Fitting a minibinder to a bacterial N-acetyltransferase

The chemical problem at this site on a bacterial N-acetyltransferase was how to cover a surface that offered few large side chains to grip. Prolines and alanines lay around a phenylalanine, with exposed backbone between them and charged residues at the edges. All structures here were computed, and every verdict on binding is a prediction from a modelled interface, not a measurement.

Target sequence: MGELASAIRIIEADPADPAATFAASQYYAELAARFEEGFDPGIGGAVSDPSIVPPRGALLLAMIGDEAVGCGAVTFHDADTAEIKRVWTTPSVRGTGLGRRLIEELEALAAAAGATTVQLDTNRALTEAVAMYRRLGYHEVPAYNDNPYAHHWFAKSLSQSAYGRSDRGASAAWRSRDSR

Starting binder, 67 residues: SLSKEEQLRLARELLRALERRRETAGGEEATTLDKLIFRARQLIAAIEQGDEESARMWADRIERGLQ

Predicted complex (target, then binder):
């Protein structure tokens, strides 16, 4: 577990990059397999949000070598609120804490952007994601969108965030290789 | 106000200045500079795309962060 987790790098990526399109296709396939009503990317819009790139958002990939093993995105709705979307990990890295790492890195980007609140939604079929968000300090809130696939809406205040805890090298991972 | 070209020139000058300071910074200053560098990159992207609303937002966030 520790060796596999230490091999995973989290980087910022362009949605058009091959690794990003691979991660998106795996994410769509999992939603289609797990949602009771199925999943149609054309209807859902949830995974094709155009605001997951600068200046309106960011996309992160979790990589082992050249292969994407997870992803997550954050968008900036307004001065105070960010939204996390498209969180996915491949089954082979589950149990490594990668989902938590992705959320923590996305929260760090939201804080760097100046947000004080992070929101997200999820489908009831994703029970492990619901459990993870509660453990990470998210609490359920009234629906803030009309996403037809969402059944839970969560929020977290960044004023009580784990910035000090997430600074243990995790935030350095979102620095792209271009910044060096 | 300023033309797109002038806005880009100023935003890129700001980014370069922040990156230069980052090279020798540590501790809390390095963290603050990393946040400002992130915001400057968002500002440049907004100006390049002609996204005036985002450009105003990022400029404001940078200004507040500079004190």
């Amino acid at each position: 577990m520790g060796e596999l987790a230490s091999a995973i790098r989290i980087i910022e990526a362009d949605p058009a990059d091959p690794a990003a399109t691979f991660a998106a296709s795996q994410y769509y396939a999992e939603l289609a397999a797990r949602f009771e009503e199925g999943f149609d990317p054309g209807i859902g819009g949830a995974v094709s949000d155009p605001s997951i790139v600068p200046p309106r958002g960011a996309l992160l990939l979790a990589m082992i070598g050249d292969e994407a093993v997870g992803c997550g995105a954050v968008t900036f709705h307004d001065a105070d609120t960010a939204e996390i979307k498209r969180v996915w990990t491949t089954p082979s890295v589950r149990g490594t804490g990668l989902g938590r790492r992705l959320i923590e890195e996305l929260e760090a980007l939201a804080a760097a952007a100046g947000a004080t609140t992070v929101q997200l939604d999820t489908n009831r079929a994703l029970t492990e994601a619901v459990a993870m968000y509660r453990r990470l300090g998210y609490h359920e809130v009234p629906a803030y969108n009309d996403n037809p696939y969402a059944h839970h809406w969560f929020a977290k205040s960044l004023s009580q965030s784990a910035y000090g805890r997430s600074d243990r090298g995790a935030s350095a991972a979102w620095r792209s290789r271009d910044s060096r | 106000s300023l033309s797109k070209e002038e806005q880009l020139r100023l935003a890129r000058e700001l980014l370069r200045a922040l990156e230069r300071r980052r090279e020798t910074a540590g501790g809390e200053e390095a963290t603050t500079l990393d946040k400002l560098i992130f915001r400057a990159r968002q500002l440049i992207a907004a100006i390049e795309q002609g996204d005036e609303e985002s450009a105003r937002m990022w400029a404001d966030r940078i200004e507040r962060g500079l004190q």

The binder presented its second and third helices. From helix 2, F38 lay against the target's F76, L109, A112 and A113, while Q42, A45 and A46 covered the target's P54–P55 loop. From helix 3, W58 reached target P55, F76 and A113. Each mutant was compared with the template, meaning the best design up to that point.

For F38M + A46L, the predicted outcome was a large loss of affinity. No reliable pose emerged. Methionine removed a flat ring from the hydrophobic patch around target F76, and leucine added bulk where alanine had met target P55. Either swap could have been responsible.

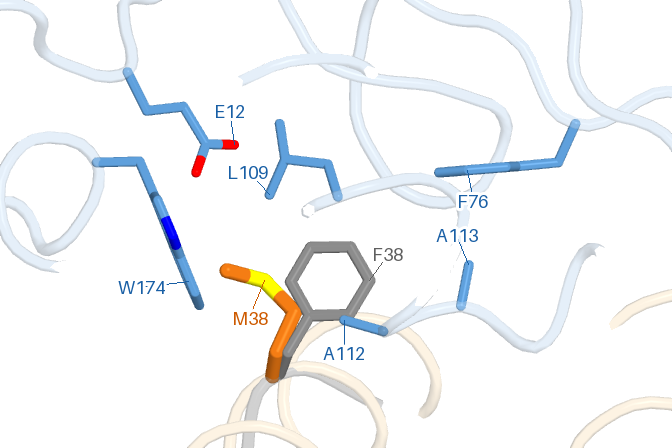
F38M on the earlier pose near target F76, L109, A112 and A113, with the old side chain gray, the new one orange and target residues blue. Here and below, any dashes link polar atoms that lie close in one sampled model; the text goes by what most predictions agree on, which may be fewer bonds.

F38->Y gave a predicted drop in affinity. The phenylalanine's packing on target F76 and L109 gave way to an uncertain pose. In this template, the added hydroxyl may have been awkward to accommodate among nonpolar neighbours.

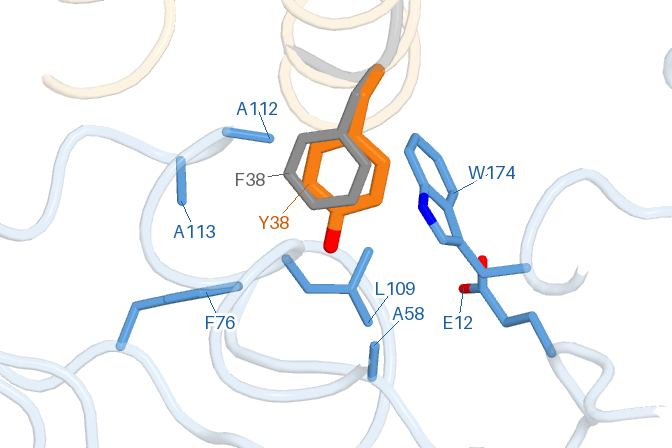
F38Y on the earlier pose near target F76, L109, A112 and A113.

R41K + Q49E, made together, behaved in the model as a weaker binder. Binder R41 had no lasting contact, but Q49 had hydrogen-bonded to the backbone of target P54. Glutamate cannot donate to a carbonyl as an amide can, a possible explanation that the unsettled pose left unconfirmed.

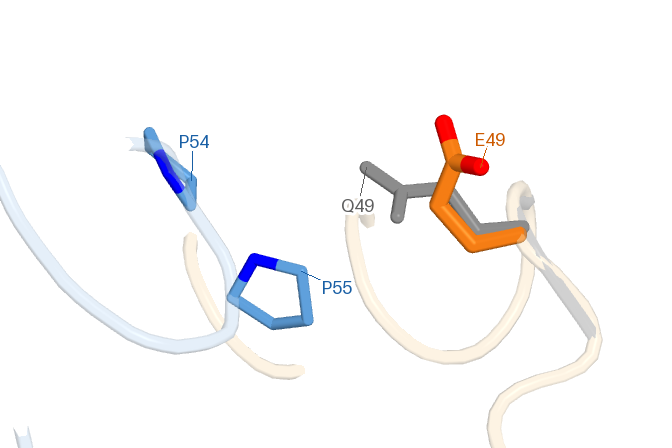
Q49E on the earlier pose beside target P54 and P55.

With R39->W in place, the template was predicted to remain the better binder. The arginine had hydrogen-bonded to the backbone of target A112, and the mutant had no dependable placement. A rigid indole probably could not reproduce the reach of that flexible donor.

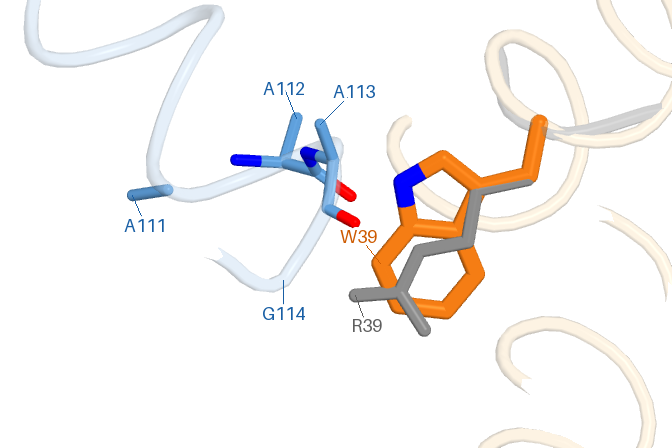
R39W on the earlier pose beside target A111 through G114.

D34T + R41H roughly matched the template in predicted binding. Binder D34 had only grazed target R175, and neither new side chain held a contact, so little was given up. The swaps were not kept.

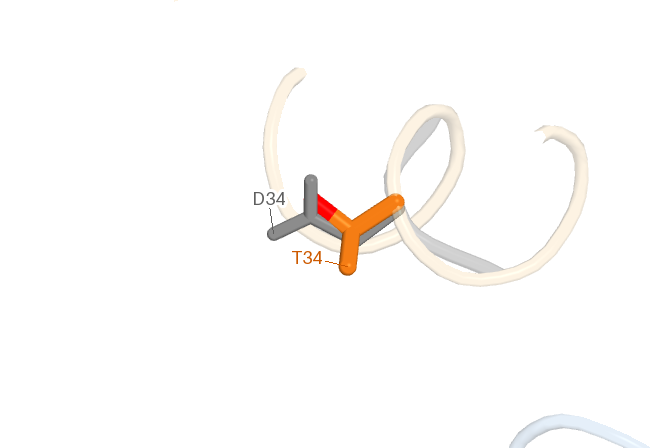
D34T, with the old binder laid onto the new pose and no target residue near enough to draw.

Edited by D60E + R61S, the binder was expected to bind more strongly. R61 had hydrogen-bonded to the backbone of target D78, A79 and A113, and serine retained only the last bond. However, E60 now packed on target A79, and binder M57 gained target D78 and A79, although binder A45 and S54 each lost a contact. Removing the long arginine may have let helix 3 settle against this loop, but neither swap was tested alone. This pair became the template.

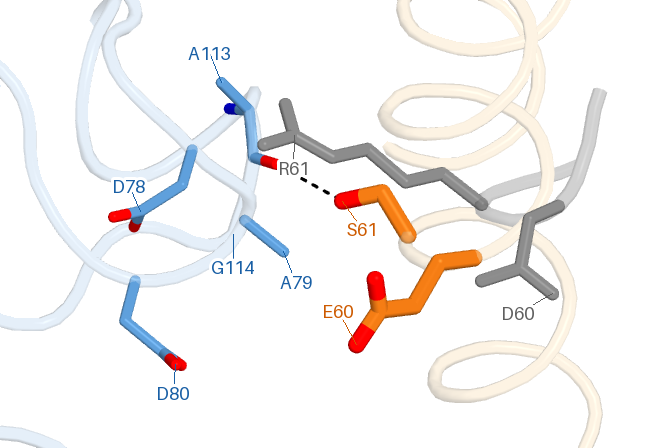
R61S and D60E beside target D78, A79, D80 and A113.

For D51E + M57N, the prediction was a steep loss of affinity. Binder D51 had formed a salt bridge with target R56, and M57 had lain across target F76, D78 and A79. With no credible pose, I could not separate the effect of lengthening the acid from that of replacing a nonpolar chain with a short amide.

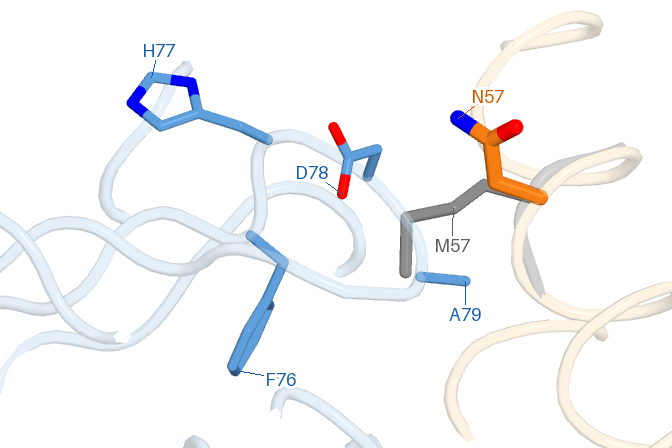
M57N on the earlier pose near target F76, D78 and A79.

W58V + S61L led to a large predicted affinity loss. The complex could not be placed reliably. Tryptophan had both packed on target F76 and A113 and hydrogen-bonded to the backbone of target P55, while serine had bonded to the A113 backbone. Neither replacement side chain could make such a bond.

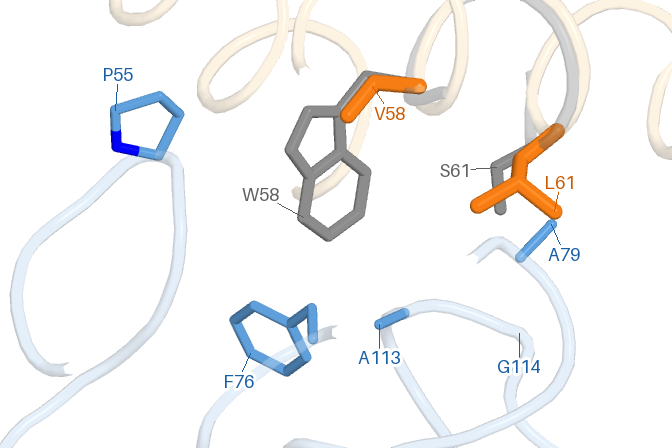
S61L and W58V on the earlier pose near target P55, F76 and A113.

A46->N behaved computationally as a severely compromised binder. Alanine's methyl had rested on target P55, and the mutant found no clear pose. Together with the earlier leucine mutant, this suggested little room for a larger side chain there.

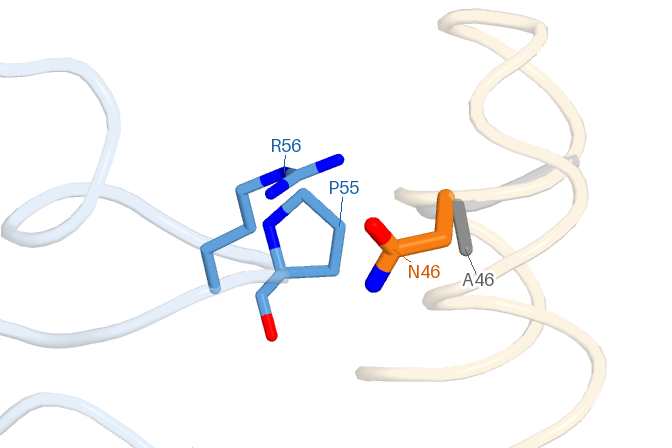
A46N on the earlier pose beside target P55 and R56.

Once W58->L was made, the template was by far the better predicted binder. This mutant also lacked a trustworthy pose, and it showed that losing the tryptophan was damaging by itself. Leucine stayed hydrophobic but offered neither the broad ring nor the NH for the target P55 backbone.

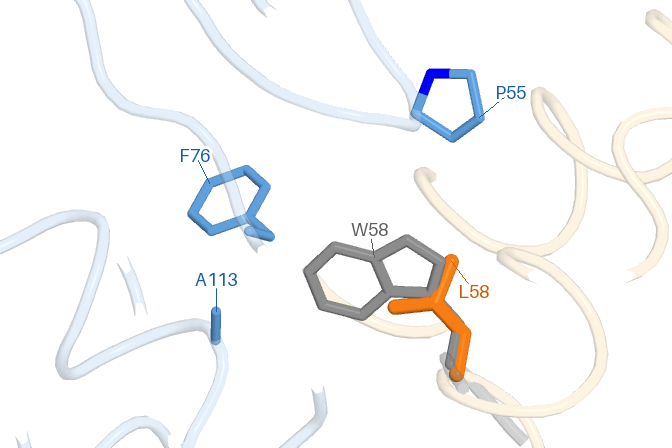
W58L on the earlier pose near target P55, F76 and A113.

F38->W outperformed the template in the prediction. The indole kept all of phenylalanine's partners and added target W174. The pose shifted, bringing binder D34 and K35 onto W174 too, while binder Q49 gave up its bond to target P54. The larger ring apparently extended the hydrophobic contact enough to pay for that loss, and it was carried forward.

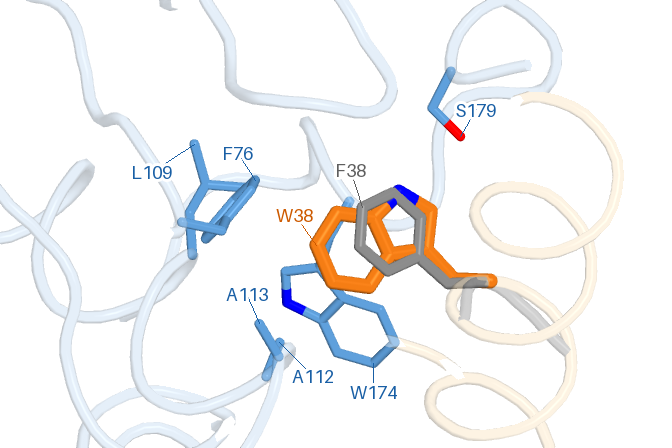
F38W, with the old binder laid onto the new pose, near target F76, L109, A112, A113 and W174.

With Q42M + W58F, the binder was predicted to bind much less strongly. M42 traded glutamine's bond to the backbone of target S179 for packing on target P54 and P55. F58 still met target F76 and A113 but lost the P55 hydrogen bond. The pose moved, and despite some new contacts, binder D34 and K35 left target W174. The result fitted a need for the indole NH at 58, without isolating it.

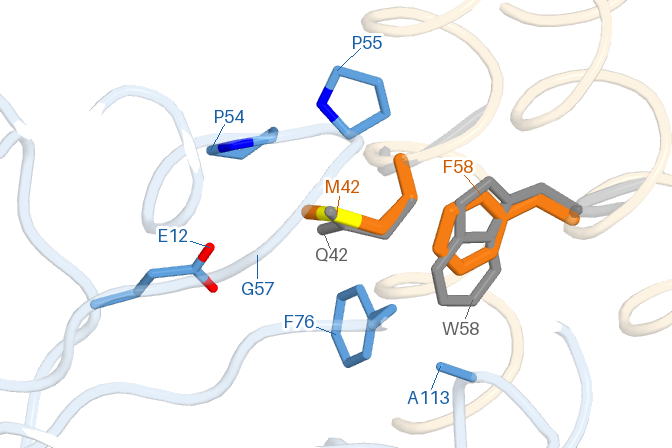
W58F and Q42M, with the old binder laid onto the new pose, near target P54, P55, F76 and A113.

For A45G + R64W, the computed outcome was a heavy loss of affinity. No convincing pose remained. Glycine removed a methyl from against target P55 and may have loosened helix 2, while tryptophan could not replace R64's salt bridge with target D80.

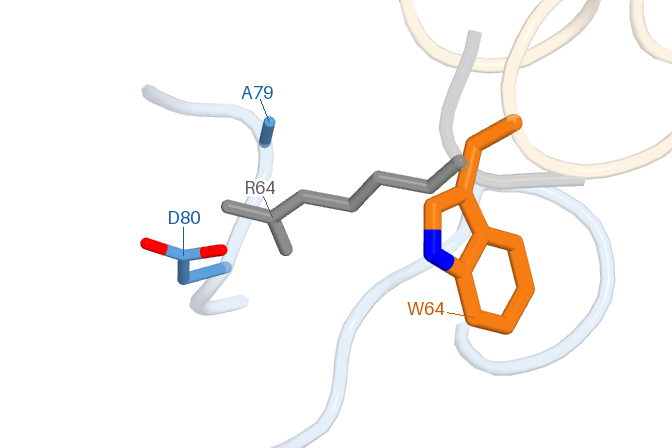
R64W beside target A79 and D80.

S61Q + R64Y produced a sharp fall in predicted affinity. Again the placement was uncertain and the charge opposite target D80 was gone. That shared loss pointed toward R64, although glutamine might also have disturbed serine's bond to target A113.

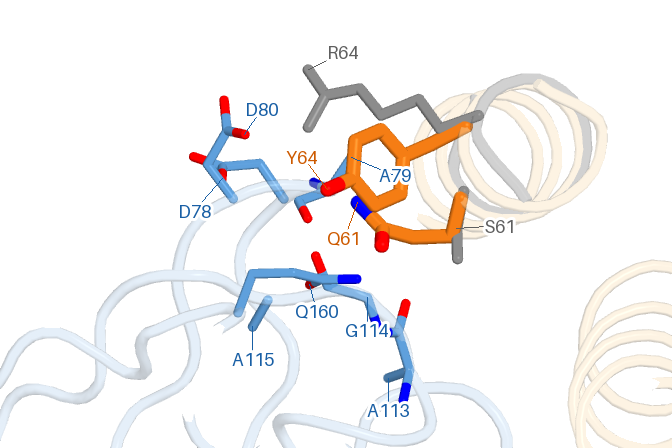
S61Q and R64Y on the earlier pose near target A79, D80 and A113.

W38Y + A45L behaved in the model as an improved binder. Y38 let go of target F76 and L109 but kept A112, A113 and W174. L45 covered both target P54 and P55, where alanine had reached only P55, and binder D34 gained a salt bridge with target R175. Tyrosine had hurt in the starting design, so either the leucine compensated or the changed setting suited it better. Both swaps entered the template.

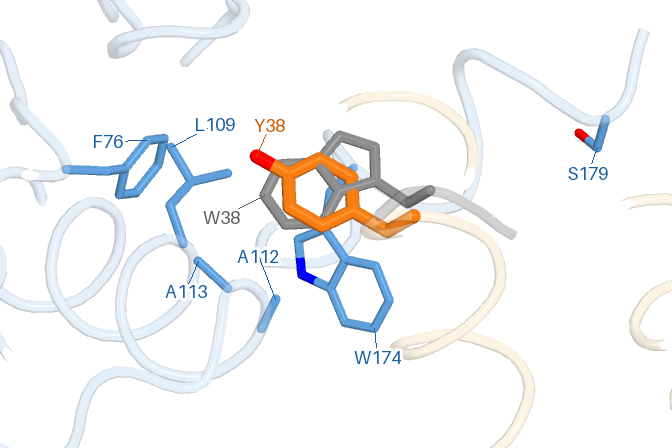
W38Y near target F76, L109, A112, A113 and W174.

When M57->F was introduced, the template was predicted to bind far better than the mutant. The ring kept methionine's partners and added target R56, but binder D51 lost its salt bridge to that arginine. Binder R39 and E60 also lost packing, despite gains at S54 and W58. A rigid ring seemed to displace neighbours that methionine accommodated.

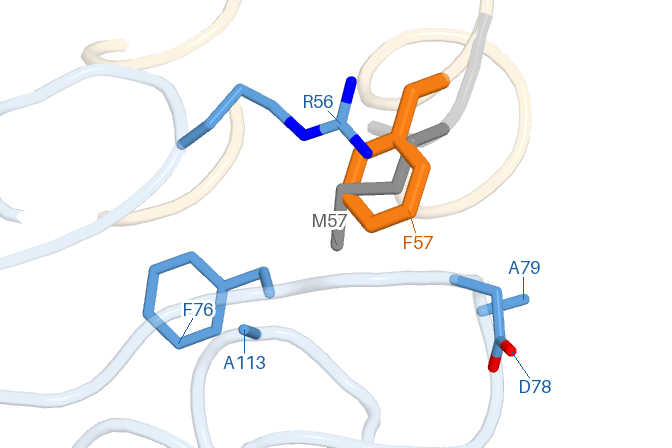
M57F near target R56, F76, D78 and A79.

E19R + S54A stood about level with the template in predicted affinity. R19, on helix 1, merely brushed target D178 and R180, and A54 skimmed target P55 and R56 as serine had. Both positions looked peripheral, and the template stayed.

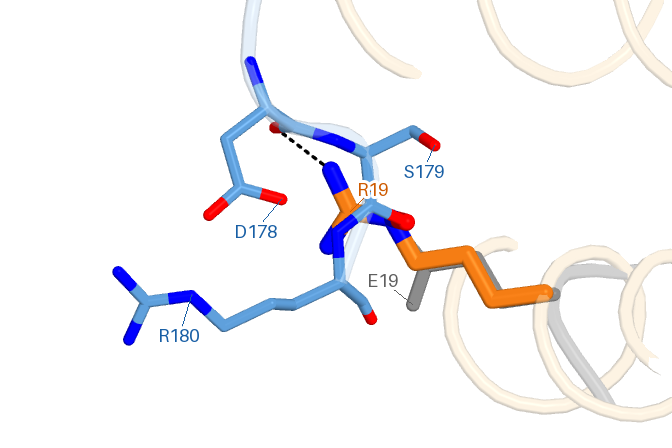
E19R near target D178, S179 and R180.

Edited by R41Y + S61N, the binder was expected to bind far more weakly. Yet Y41 made new contacts with target W174 and D178, and N61 kept the bond to target A113 while adding packing on A79. Binder T31 also gained a hydrogen bond. These contacts did not explain the loss.

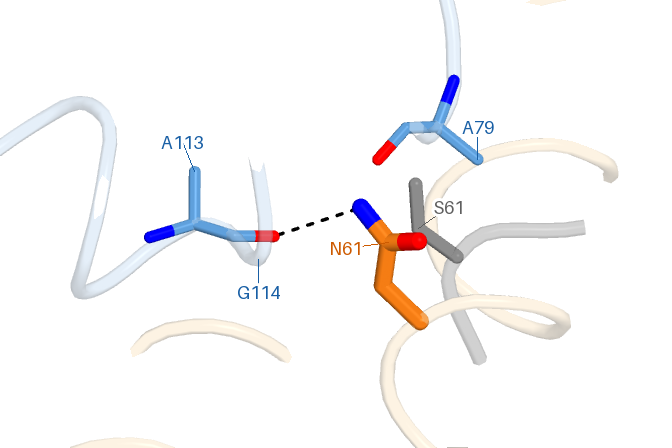
S61N beside target A79, A113 and G114.

The best design overall came from the W38Y + A45L mutant. It differed from the start by F38Y + A45L + D60E + R61S and had a confidently modelled interface, with much stronger predicted binding.

Final sequence: SLSKEEQLRLARELLRALERRRETAGGEEATTLDKLIYRARQLILAIEQGDEESARMWAESIERGLQ

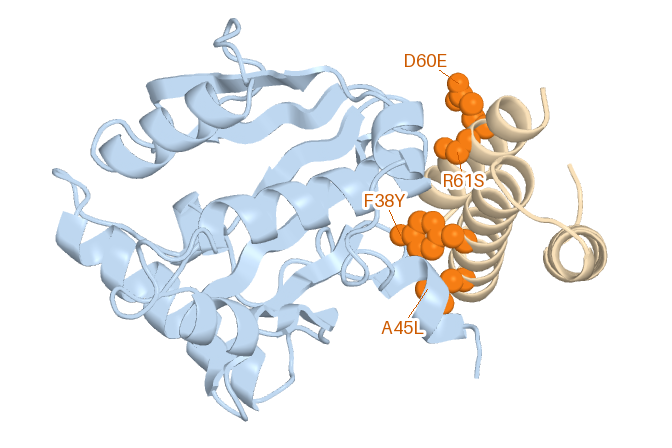
The final complex, with the target pale blue, the binder pale orange and side chains that differ from the start as orange spheres.

The predictions favored a binder with tryptophan at 58, packing on target F76 and A113 while bonding to the P55 backbone, and a flexible methionine at 57. Position 38 did best with an aromatic ring reaching target W174, either tryptophan or, alongside L45, tyrosine. The target's prolines suited leucine at binder 45 but a small alanine at 46. Binder R39 and S61, the latter introduced with E60, supplied hydrogen bonds to the backbone of target A112 and A113. At the edges, binder D34, D51 and R64 paired with target R175, R56 and D80, though D34 had been replaceable before its bridge formed. The modelled results argued against shrinking W58, enlarging A46, or putting an aromatic ring at 39, 57 or 64, and against assuming that extra contacts meant a better fit.